The target is a putative bacterial O-methyltransferase.

Target sequence: MLNLLQLKEGYRYNSDSLLLYDFISTLNPKGKLLDVGCGCGILGLLLKRDFPSLHVSLLDIQAKNCEIAHANALANHLSIESFTCKDFLEVKFEEKFDHIISNPPFYHQGGVKSEKDTLSLSRHSSALPFEAFAKKVSKTLSNRGYFTFCYDAKQLDMLMHALLSNGLNVENLCFVHPKIDKEASLVLVCARKNSKSLCRIHAPLLMCEEEQFTKRVKAIFEKSKTKSLEWMD

Starting minibinder: MDFVKEFQKAKSPKERAKVLRKMLKELRKENKKVYKDDKEKREKGEKRQDDLEKRIKEYEKTKSERLARLVFAVIFIMLEALKSQ

Computed backbone of the complex, before any changes:
Amino acid sequence: MLNLLQLKEGYRYNSDSLLLYDFISTLNPKGKLLDVGCGCGILGLLLKRDFPSLHVSLLDIQAKNCEIAHANALANHLSIESFTCKDFLEVKFEEKFDHIISNPPFYHQGGVKSEKDTLSLSRHSSALPFEAFAKKVSKTLSNRGYFTFCYDAKQLDMLMHALLSNGLNVENLCFVHPKIDKEASLVLVCARKNSKSLCRIHAPLLMCEEEQFTKRVKAIFEKSKTKSLEWMD
Amino acid sequence: MDFVKEFQKAKSPKERAKVLRKMLKELRKENKKVYKDDKEKREKGEKRQDDLEKRIKEYEKTKSERLARLVFAVIFIMLEALKSQ
């Protein structure tokens, strides 16, 4: 059981992080892993729990998230290499990583603030921020390292362009659908630096069937064995 | 028990350390209760609680607010985890 303290807003992103955790686990990750935008640390901590030989580092721009992630690591007895409270785009890394993973937080905000401000809209447009992110990821990955993340499925063309423009070859895609007859809302993507492998498009992941989580999703959530604790200031 | 309120009301490093030590005492008590029949788990818990006491002593010397918040959160999580067993 992984006992996690979470901020109230961070609680809303647990399902996406758990789906991504399961997706990353299929890679049998080894070596150095960086969780970018770690929040409470759920994604990186789950991977450290299940793959103890990983060297996991957690990064978030918000100081409070870094403090929570640090407390979660200590309370669950997980040895984390570093906790970095800085903008990922501005950090000068002394080392390369074999895996960079992310559940980007701005994807899940609903875009309310950025929709009303022309300057904010241009800065929060998914093409510009993601391209800068992908460029930084490519620089920070070791040769043939993996970038694995989730994102808005509707942005697929922009994602493919940004990844390929930065030498990140897409090797795995999985589309997540709310139900069998609904459009995909989320895409899970695994790209590899300087790879020539063909892209594998996984069978779709359905969240719900007949108003319940599907058998596959229930199995993922059960495997994660997480308990969330909420703490209000 | 409302350690959150007690910690928020503490106005000095000395008062905050007192709250942290009160929480650690409760954690040691719960560990003995939950693992009374499991010596290995009980001793692992005791070792972790000894490490937390060292961090409280470090807070008492450095008066780092960040350290106090970290220790508070760690003990809070561990207490809730033991109580839910």
């Amino acid at each position: 059981m992984l006992n996690l303290l979470q901020l109230k807003e961070g609680y809303r992103y647990n399902s996406d992080s758990l789906l991504l955790y399961d997706f990353i686990s299929t890679l049998n990750p080894k070596g150095k892993l960086l969780d970018v935008g770690c929040g409470c640390g759920i994604l990186g901590l789950l991977l450290k729990r299940d793959f103890p030989s990983l060297h996991v580092s957690l990064l978030d721009i918000q100081a409070k998230n870094c403090e929570i992630a640090h407390a979660n690591a200590l309370a669950n007895h997980l040895s984390i290499e570093s906790f970095t409270c800085k903008d990922f785009l501005e950090v000068k890394f002394e080392e390369k990583f074999d895996h960079i993973i992310s559940n980007p937080p701005f994807y899940h905000q609903g875009g309310v603030k950025s929709e009303k401000d022309t300057l904010s809209l241009s800065r929060h447009s998914s093409a510009l921020p993601f391209e800068a992110f992908a460029k930084k990821v490519s620089k920070t990955l070791s040769n043939r390292g993996y970038f694995t993340f989730c994102y808005d499925a509707k942005q697929l063309d922009m994602l493919m362009h940004a990844l390929l423009s930065n030498g990140l070859n897409v090797e795995n895609l999985c589309f997540v659908h709310p139900k069998i007859d609904k459009e995909a809302s989320l895409v899970l993507v695994c790209a590899r630096k300087n790879s020539k492998s063909l892209c594998r498009i996984h069978a779709p992941l359905l969240m719900c069937e007949e108003e319940q989580f599907t058998k596959r999703v229930k199995a993922i959530f059960e495997k994660s064995k997480t308990k969330s604790l909420e703490w209000m200031d | 028990m409302d350690f959150v309120k007690e910690f928020q009301k503490a106005k000095s490093p000395k008062e905050r350390a007192k709250v942290l030590r009160k929480m650690l005492k409760e954690l040691r008590k719960e560990n003995k209760k939950v693992y009374k029949d499991d010596k290995e788990k009980r001793e692992k818990g005791e070792k972790r609680q000894d490490d937390l006491e060292k961090r409280i002593k470090e807070y008492e010397k450095t008066k780092s607010e960040r350290l106090a918040r970290l220790v508070f959160a760690v003990i809070f999580i561990m207490l809730e985890a033991l109580k839910s067993q």

All structures and outcomes here are computed predictions, not measurements of binding.

The first step makes two edits in the binder's third helix, R48Y and Y59F, and comes out level with the parent in the prediction. R48 both hydrogen-bonds to the target's H77 and rests against it, whereas tyrosine keeps only the packing. Position 59 has no lasting contact with the target as either residue. The starting design remains the parent.

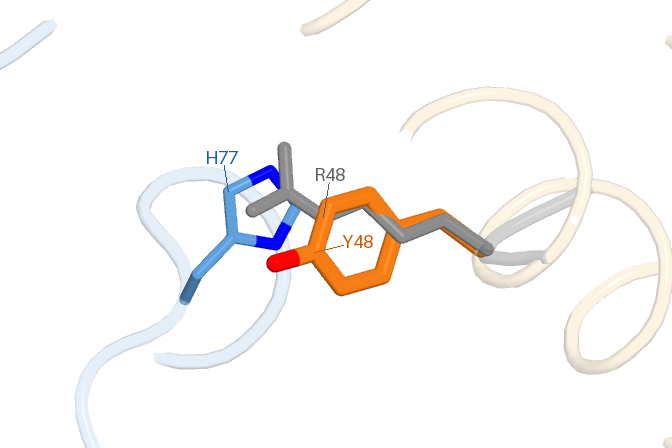
R48Y beside target H77, with the old side chain in gray, the new one in orange and target residues in blue. Dashes in these pictures mark polar contacts in a single prediction; the text goes by what most predictions agree on, which may be fewer bonds.

Taken alone, R48Y also ties with the parent. Tyrosine again lies against target H77 without the hydrogen bond, and the binder's F76 picks up a contact with target L5. The bond appears dispensable, and comparison with the previous step suggests that Y59F matters little. The edit is not kept.

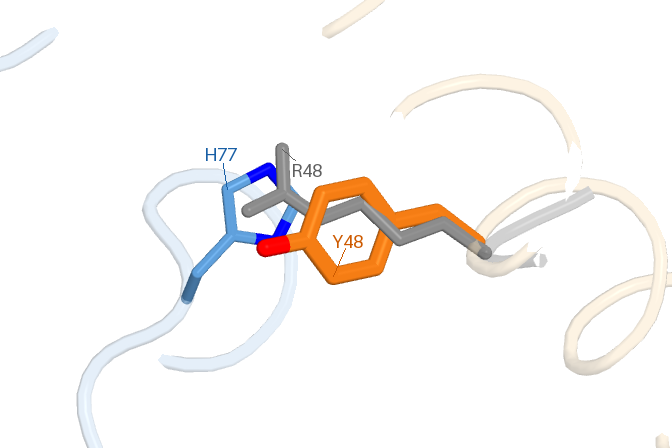
R48Y with target H77.

With A73Y, in the binder's fourth helix, the design comes out ahead in the prediction. Alanine touches only the target's W231. Tyrosine holds that contact and extends to target L5, I68 and A71, while the binder's F76 also meets L5. The likely explanation is that alanine leaves a hydrophobic patch uncovered, which a larger side chain can bury. This design becomes the parent.

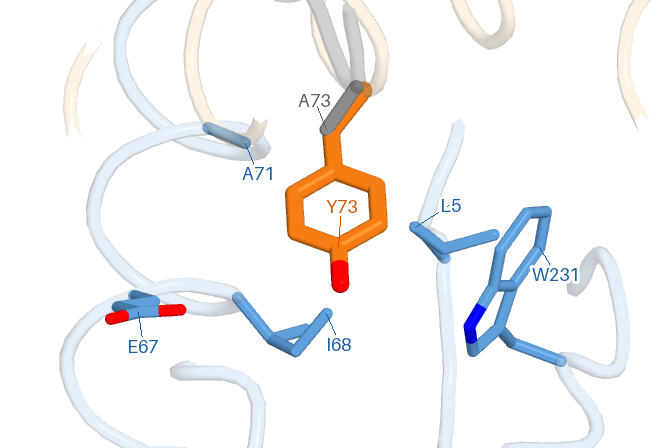
A73Y among target L5, E67, I68, A71 and W231.

R48K leaves the prediction essentially unchanged. Lysine stays against target H77, but its hydrogen bond goes to the backbone of target L74 instead. Arginine, tyrosine and lysine all seem to serve about equally at this position, and the parent stands.

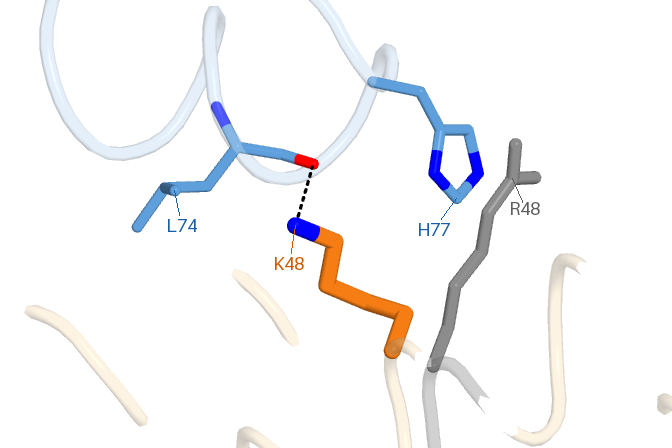
R48K with target L74 and H77.

The next step combines R55F, V74Y and S84Q, and comes out far behind in the prediction. In the parent, the binder's R55 grazes target L74, its V74 sits against target A71, L74 and A75, and its S84 hydrogen-bonds to target K227. The variant cannot be placed reliably, so there are no new contacts to read. A tyrosine may be too bulky where valine lies so close to the target helix, but the three edits cannot be separated.

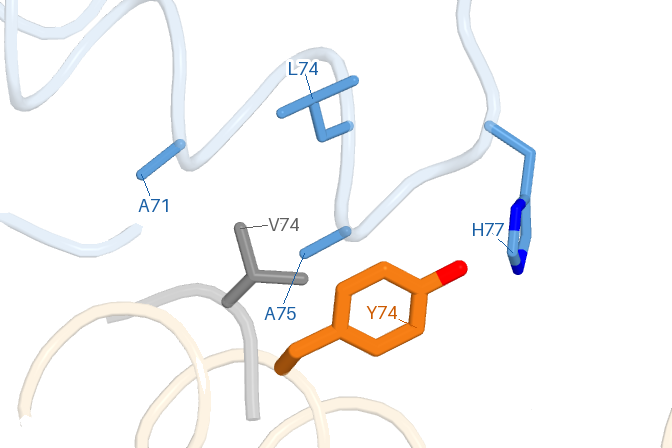
V74Y near target A71, L74, A75 and H77.

Together, R48Q, L70I and V74F also fall far behind, again without a trustworthy model of the complex. They alter the binder's contact with target H77, its leucine against target H70, A71 and L74, and the valine a helical turn further on. An aromatic ring at binder position 74 is common to this step and the previous one, which makes crowding there a plausible but unproven cause.

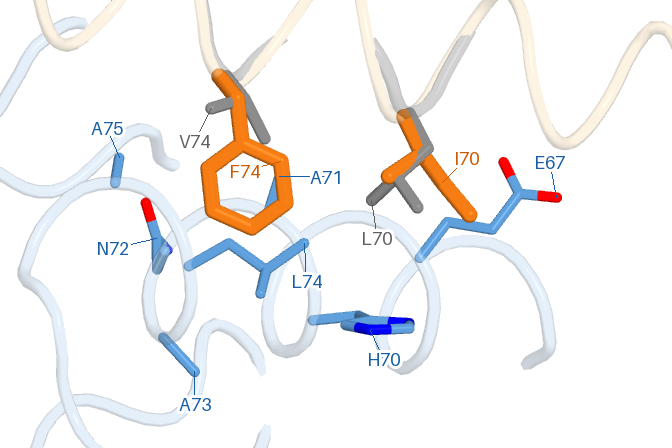
L70I and V74F, with the variant laid onto the parent's pose, near target H70, A71, L74 and A75.

On its own, L70I comes out behind the parent in the prediction. Isoleucine keeps target H70 and A71 but trades L74 for E67. The binder's R55 now leans on target L74, and its A81 leaves target N3. Isoleucine is the same size as leucine but branches nearer the backbone, so it may cover the nonpolar surface of that target helix less well.

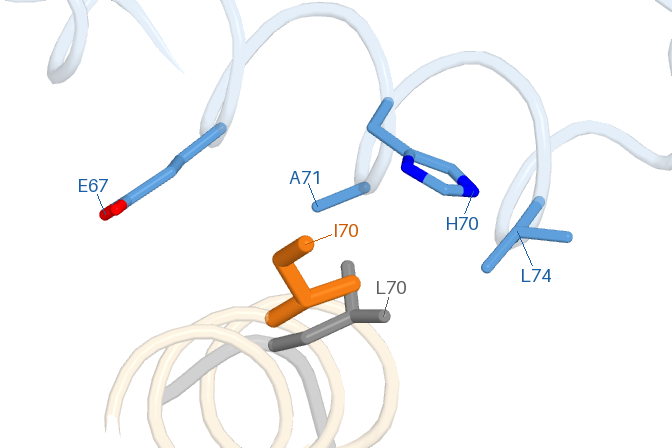
L70I against target E67, H70, A71 and L74.

A step carrying V74A, A81L and S84P lands far behind. Alanine at binder position 74 retains only target L74, losing A71 and A75. L81 still touches target N3, although the binder's I77 no longer does, and P84 gives up the hydrogen bond to target K227. The binder's R55 gains a contact with target L74. Thinner packing, the missing bond and proline's tendency to disturb a helix could each contribute.

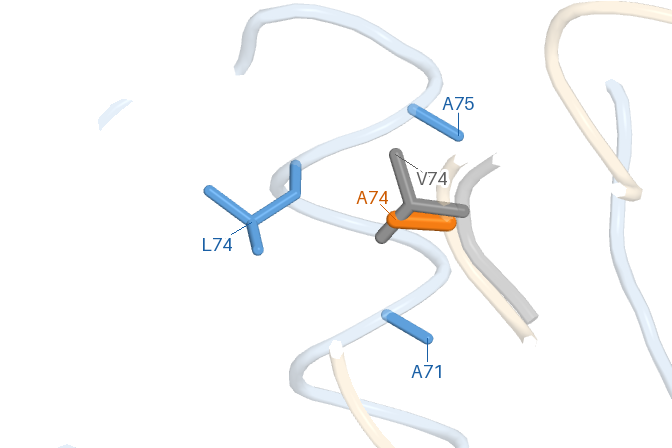
V74A facing target A71, L74 and A75.

The single edit L70Y puts the design far behind in the prediction. Tyrosine touches the same target residues as leucine, H70, A71 and L74, so the contacts do not explain the loss. Perhaps the rigid ring fits this surface less comfortably than a branched aliphatic chain.

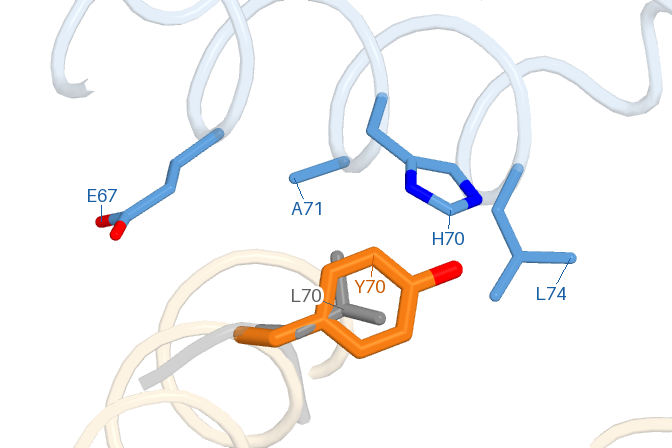
L70Y beside target E67, H70, A71 and L74.

When I77M is paired with S84A, the result is far behind the parent. The binder's I77 lies where target N3 and L5, the helix residues A71, N72 and A75, and the strand residue L229 come together. Methionine gains L4 but loses N3 and L229, while A84 only brushes target K227, with no hydrogen bond. The binder's F76, M78 and A81 also lose their respective contacts with target L5, A75 and N3. This end of the helix seems to loosen, though either edit could be responsible.

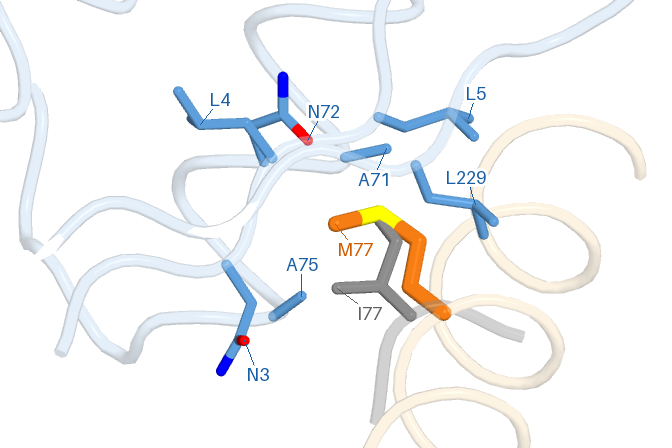
I77M among target N3, L4, L5, A71, N72, A75 and L229.

I77R, made alone, comes out far behind in the prediction, and no dependable binding arrangement emerges. It puts a long, charged side chain where isoleucine fills a largely nonpolar site around target L5, A71, A75 and L229. The cost of burying that charge, along with the poorer shape match, is a likely reason.

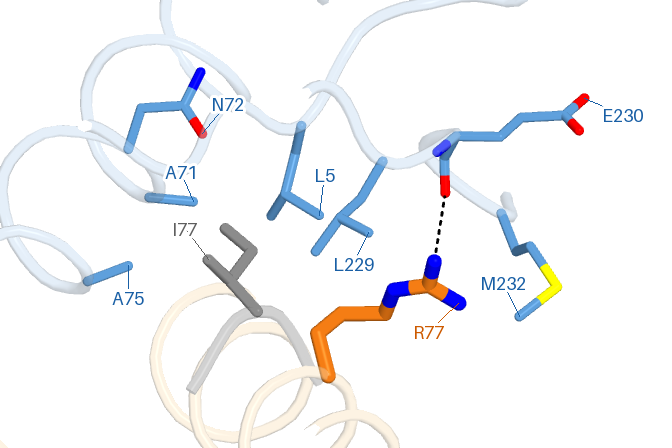
I77R near target L5, A71, N72, A75 and L229.

Shortening the binder's leucine with L70A likewise leaves the design far behind, with its placement on the target uncertain. Alanine is presumably too small to cover target H70, A71 and L74 as leucine does. With isoleucine and tyrosine also behind as single edits, this position appears sensitive to both size and shape.

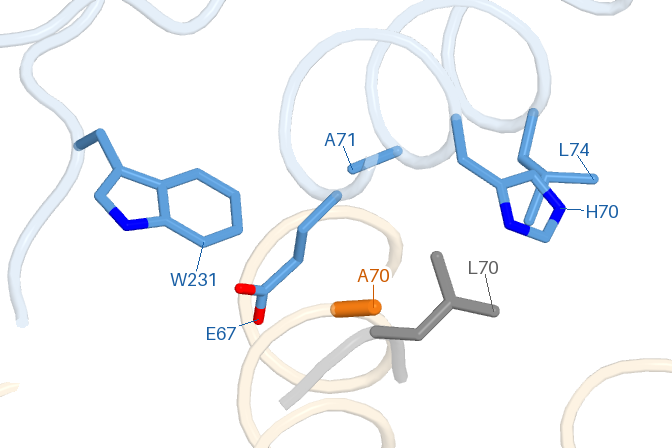
L70A near target E67, H70, A71 and L74.

L70I returns alongside M78Q, and the pair comes out even with the parent. As before, isoleucine trades target L74 for E67, and the binder's R55 settles against L74. Glutamine touches target A75 just as methionine does. Since L70I alone is behind on the same parent, M78Q seems to offset the loss. The contacts show no clear reason, although the binder's A81 keeps target N3 this time. Neither edit is carried forward.

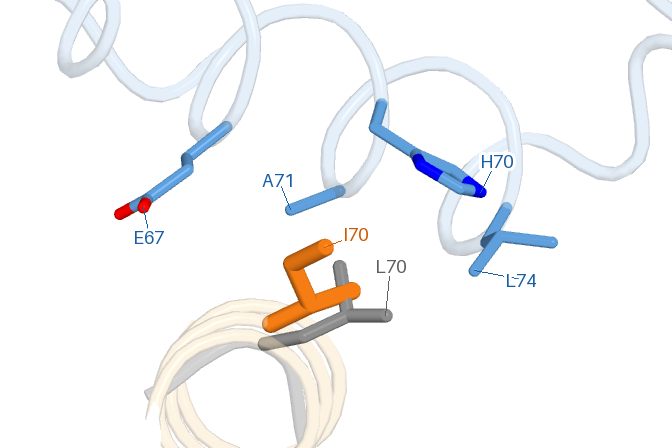
L70I with target E67, H70, A71 and L74.

Combining R48Y with Y73L brings the design out ahead in the prediction. Y48 rests on target H77 without arginine's hydrogen bond. At binder position 73, leucine keeps target A71 and W231, gives up L5 and I68, and gains E67. The binder's R69 also comes to lie against target E67. R48Y makes no difference on the starting design, which points toward Y73L, although that edit is not tested alone. Leucine may let the helix seat more comfortably. Both edits enter the new parent.

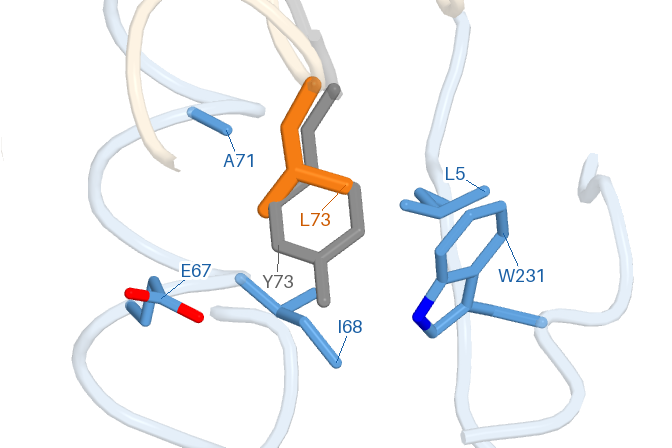
Y73L among target L5, E67, I68, A71 and W231.

Made together, V4I, L70V and L73N come out far behind, and the binder shifts on the target. In the binder's first helix, position 4 moves from target W231 to M232. V70 exchanges target L74 for E67. N73 keeps W231 and hydrogen-bonds to the backbone of target M232, but leaves E67 and A71.

Elsewhere, the binder's F72 and F76 lose target W231 and L5, respectively. Its R69 stops packing against target E67 and approaches the like-charged K64. New contacts from binder R66 to target E67 and from binder I77 to target L229 do not appear to make up for this. Weaker hydrophobic packing is a reasonable reading, but no single edit can be blamed.

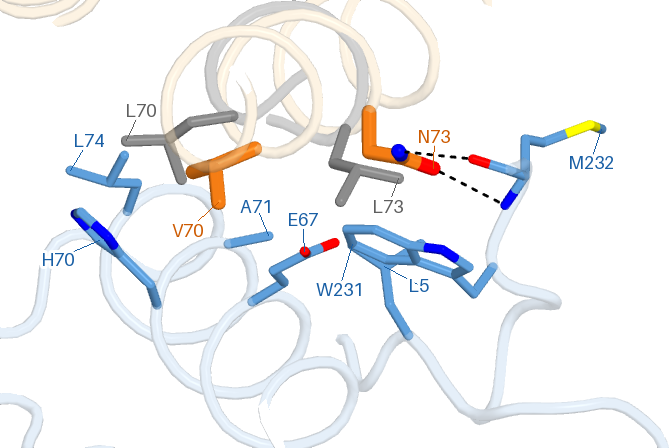
L70V and L73N near target E67, H70, A71, L74, W231 and M232.

The pair L73F and A81G falls far behind in the prediction and yields no reliable complex. Phenylalanine replaces the leucine lying against target E67, A71 and W231, while glycine removes the methyl group that touches target N3 and may destabilize the binder's helix. An aromatic ring is not enough to explain the result, since tyrosine at position 73 is accommodated in an earlier parent.

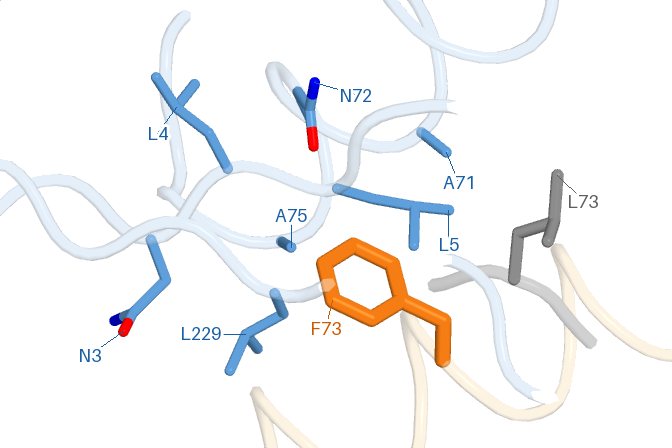
L73F, with target N3, L5, A71, N72, A75 and L229 shown.

With Q8R, K14E and F76Y, the design comes out ahead of the parent. In the binder's first helix, Q8 has no persistent target contact, whereas R8 hydrogen-bonds to the backbone of target M232. Position 14, in the second helix, makes no regular contact before or after. Y76 preserves phenylalanine's packing against target L5 and W231. The added hydrogen bond is the most visible change, but the gain belongs to the three edits together, and all pass into the parent.

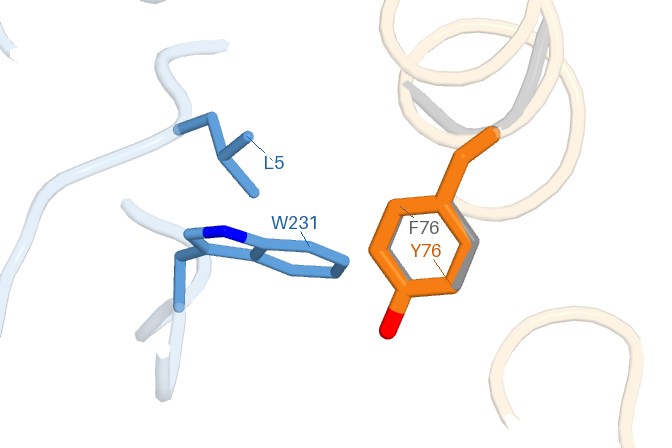
F76Y against target L5 and W231.

Introducing L73F with I77A sends the design far behind in the prediction. F73 keeps target L5 and W231 and reaches M232, but leaves E67 and A71. A77 retains only target L5, losing N3, A71, N72 and A75. The binder's V4 and Y76 now touch target M232, V4 loses W231, and R8 loses its hydrogen bond. Binder R69 again stops packing against target E67 and nears K64. Both edited positions let go of the target helix, which probably accounts for much of the loss, though their shares are unknown. The parent is retained.

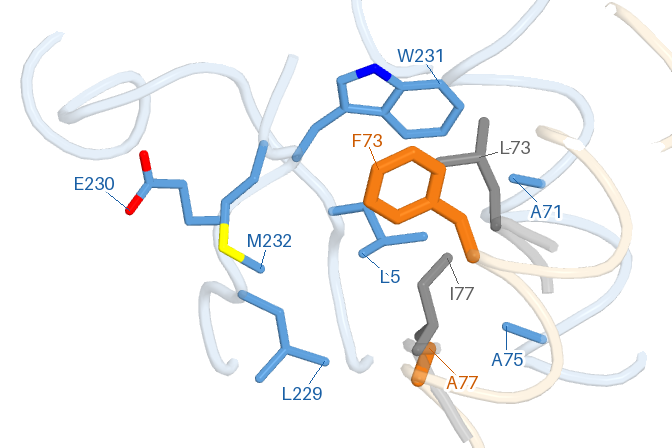
L73F and I77A near target L5, A71, A75, L229, W231 and M232.

The best design overall is that parent, which differs from the start by Q8R, K14E, R48Y, A73L and F76Y. It comes out far ahead of the starting design in the prediction, and its interface is modelled with confidence.

Final sequence: MDFVKEFRKAKSPEERAKVLRKMLKELRKENKKVYKDDKEKREKGEKYQDDLEKRIKEYEKTKSERLARLVFLVIYIMLEALKSQ

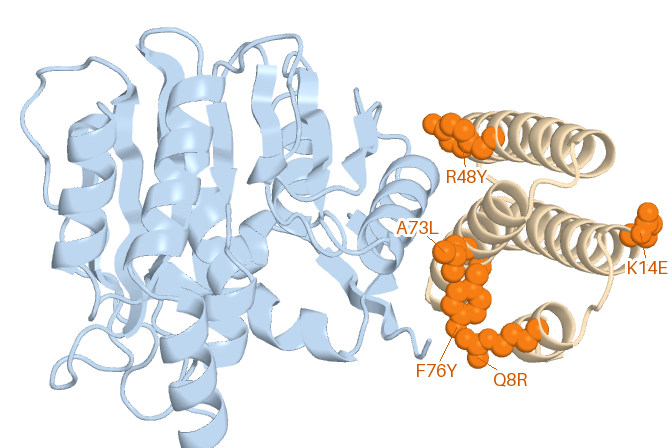
The whole final complex, with the target in pale blue, the binder in pale orange and side chains that differ from the start as orange spheres.

The predictions favor a closely fitting hydrophobic face on the binder's fourth helix, carried by positions 70, 73, 74 and 77. Leucine is preferred at 70, covering target H70, A71 and L74. Position 73 does better with a hydrophobic side chain larger than alanine, and leucine in the best design bridges target L5, E67, A71 and W231. Valine at 74 and isoleucine at 77 are worth keeping against the target helix around A71 and A75, although only the arginine replacement at 77 is tested alone.

Around this core, the favored design places binder V4, F72 and Y76 against target W231, with binder E80 on target L229 and A81 on target N3. Its polar links are a salt bridge from binder R69 to target E67, and hydrogen bonds from binder R8 to the target's M232 backbone and from binder S84 to target K227. None of these links is tested in isolation. Binder position 48 accepts arginine, lysine or tyrosine beside target H77, and position 78 tolerates glutamine, at least alongside L70I.

The predictions argue most directly against alanine or tyrosine at binder position 70 and arginine at 77, and less strongly against isoleucine at 70. Combined edits also counsel caution with aromatics or alanine at 74, asparagine or phenylalanine at 73, methionine or alanine at 77, and glycine or proline near the end of the fourth helix.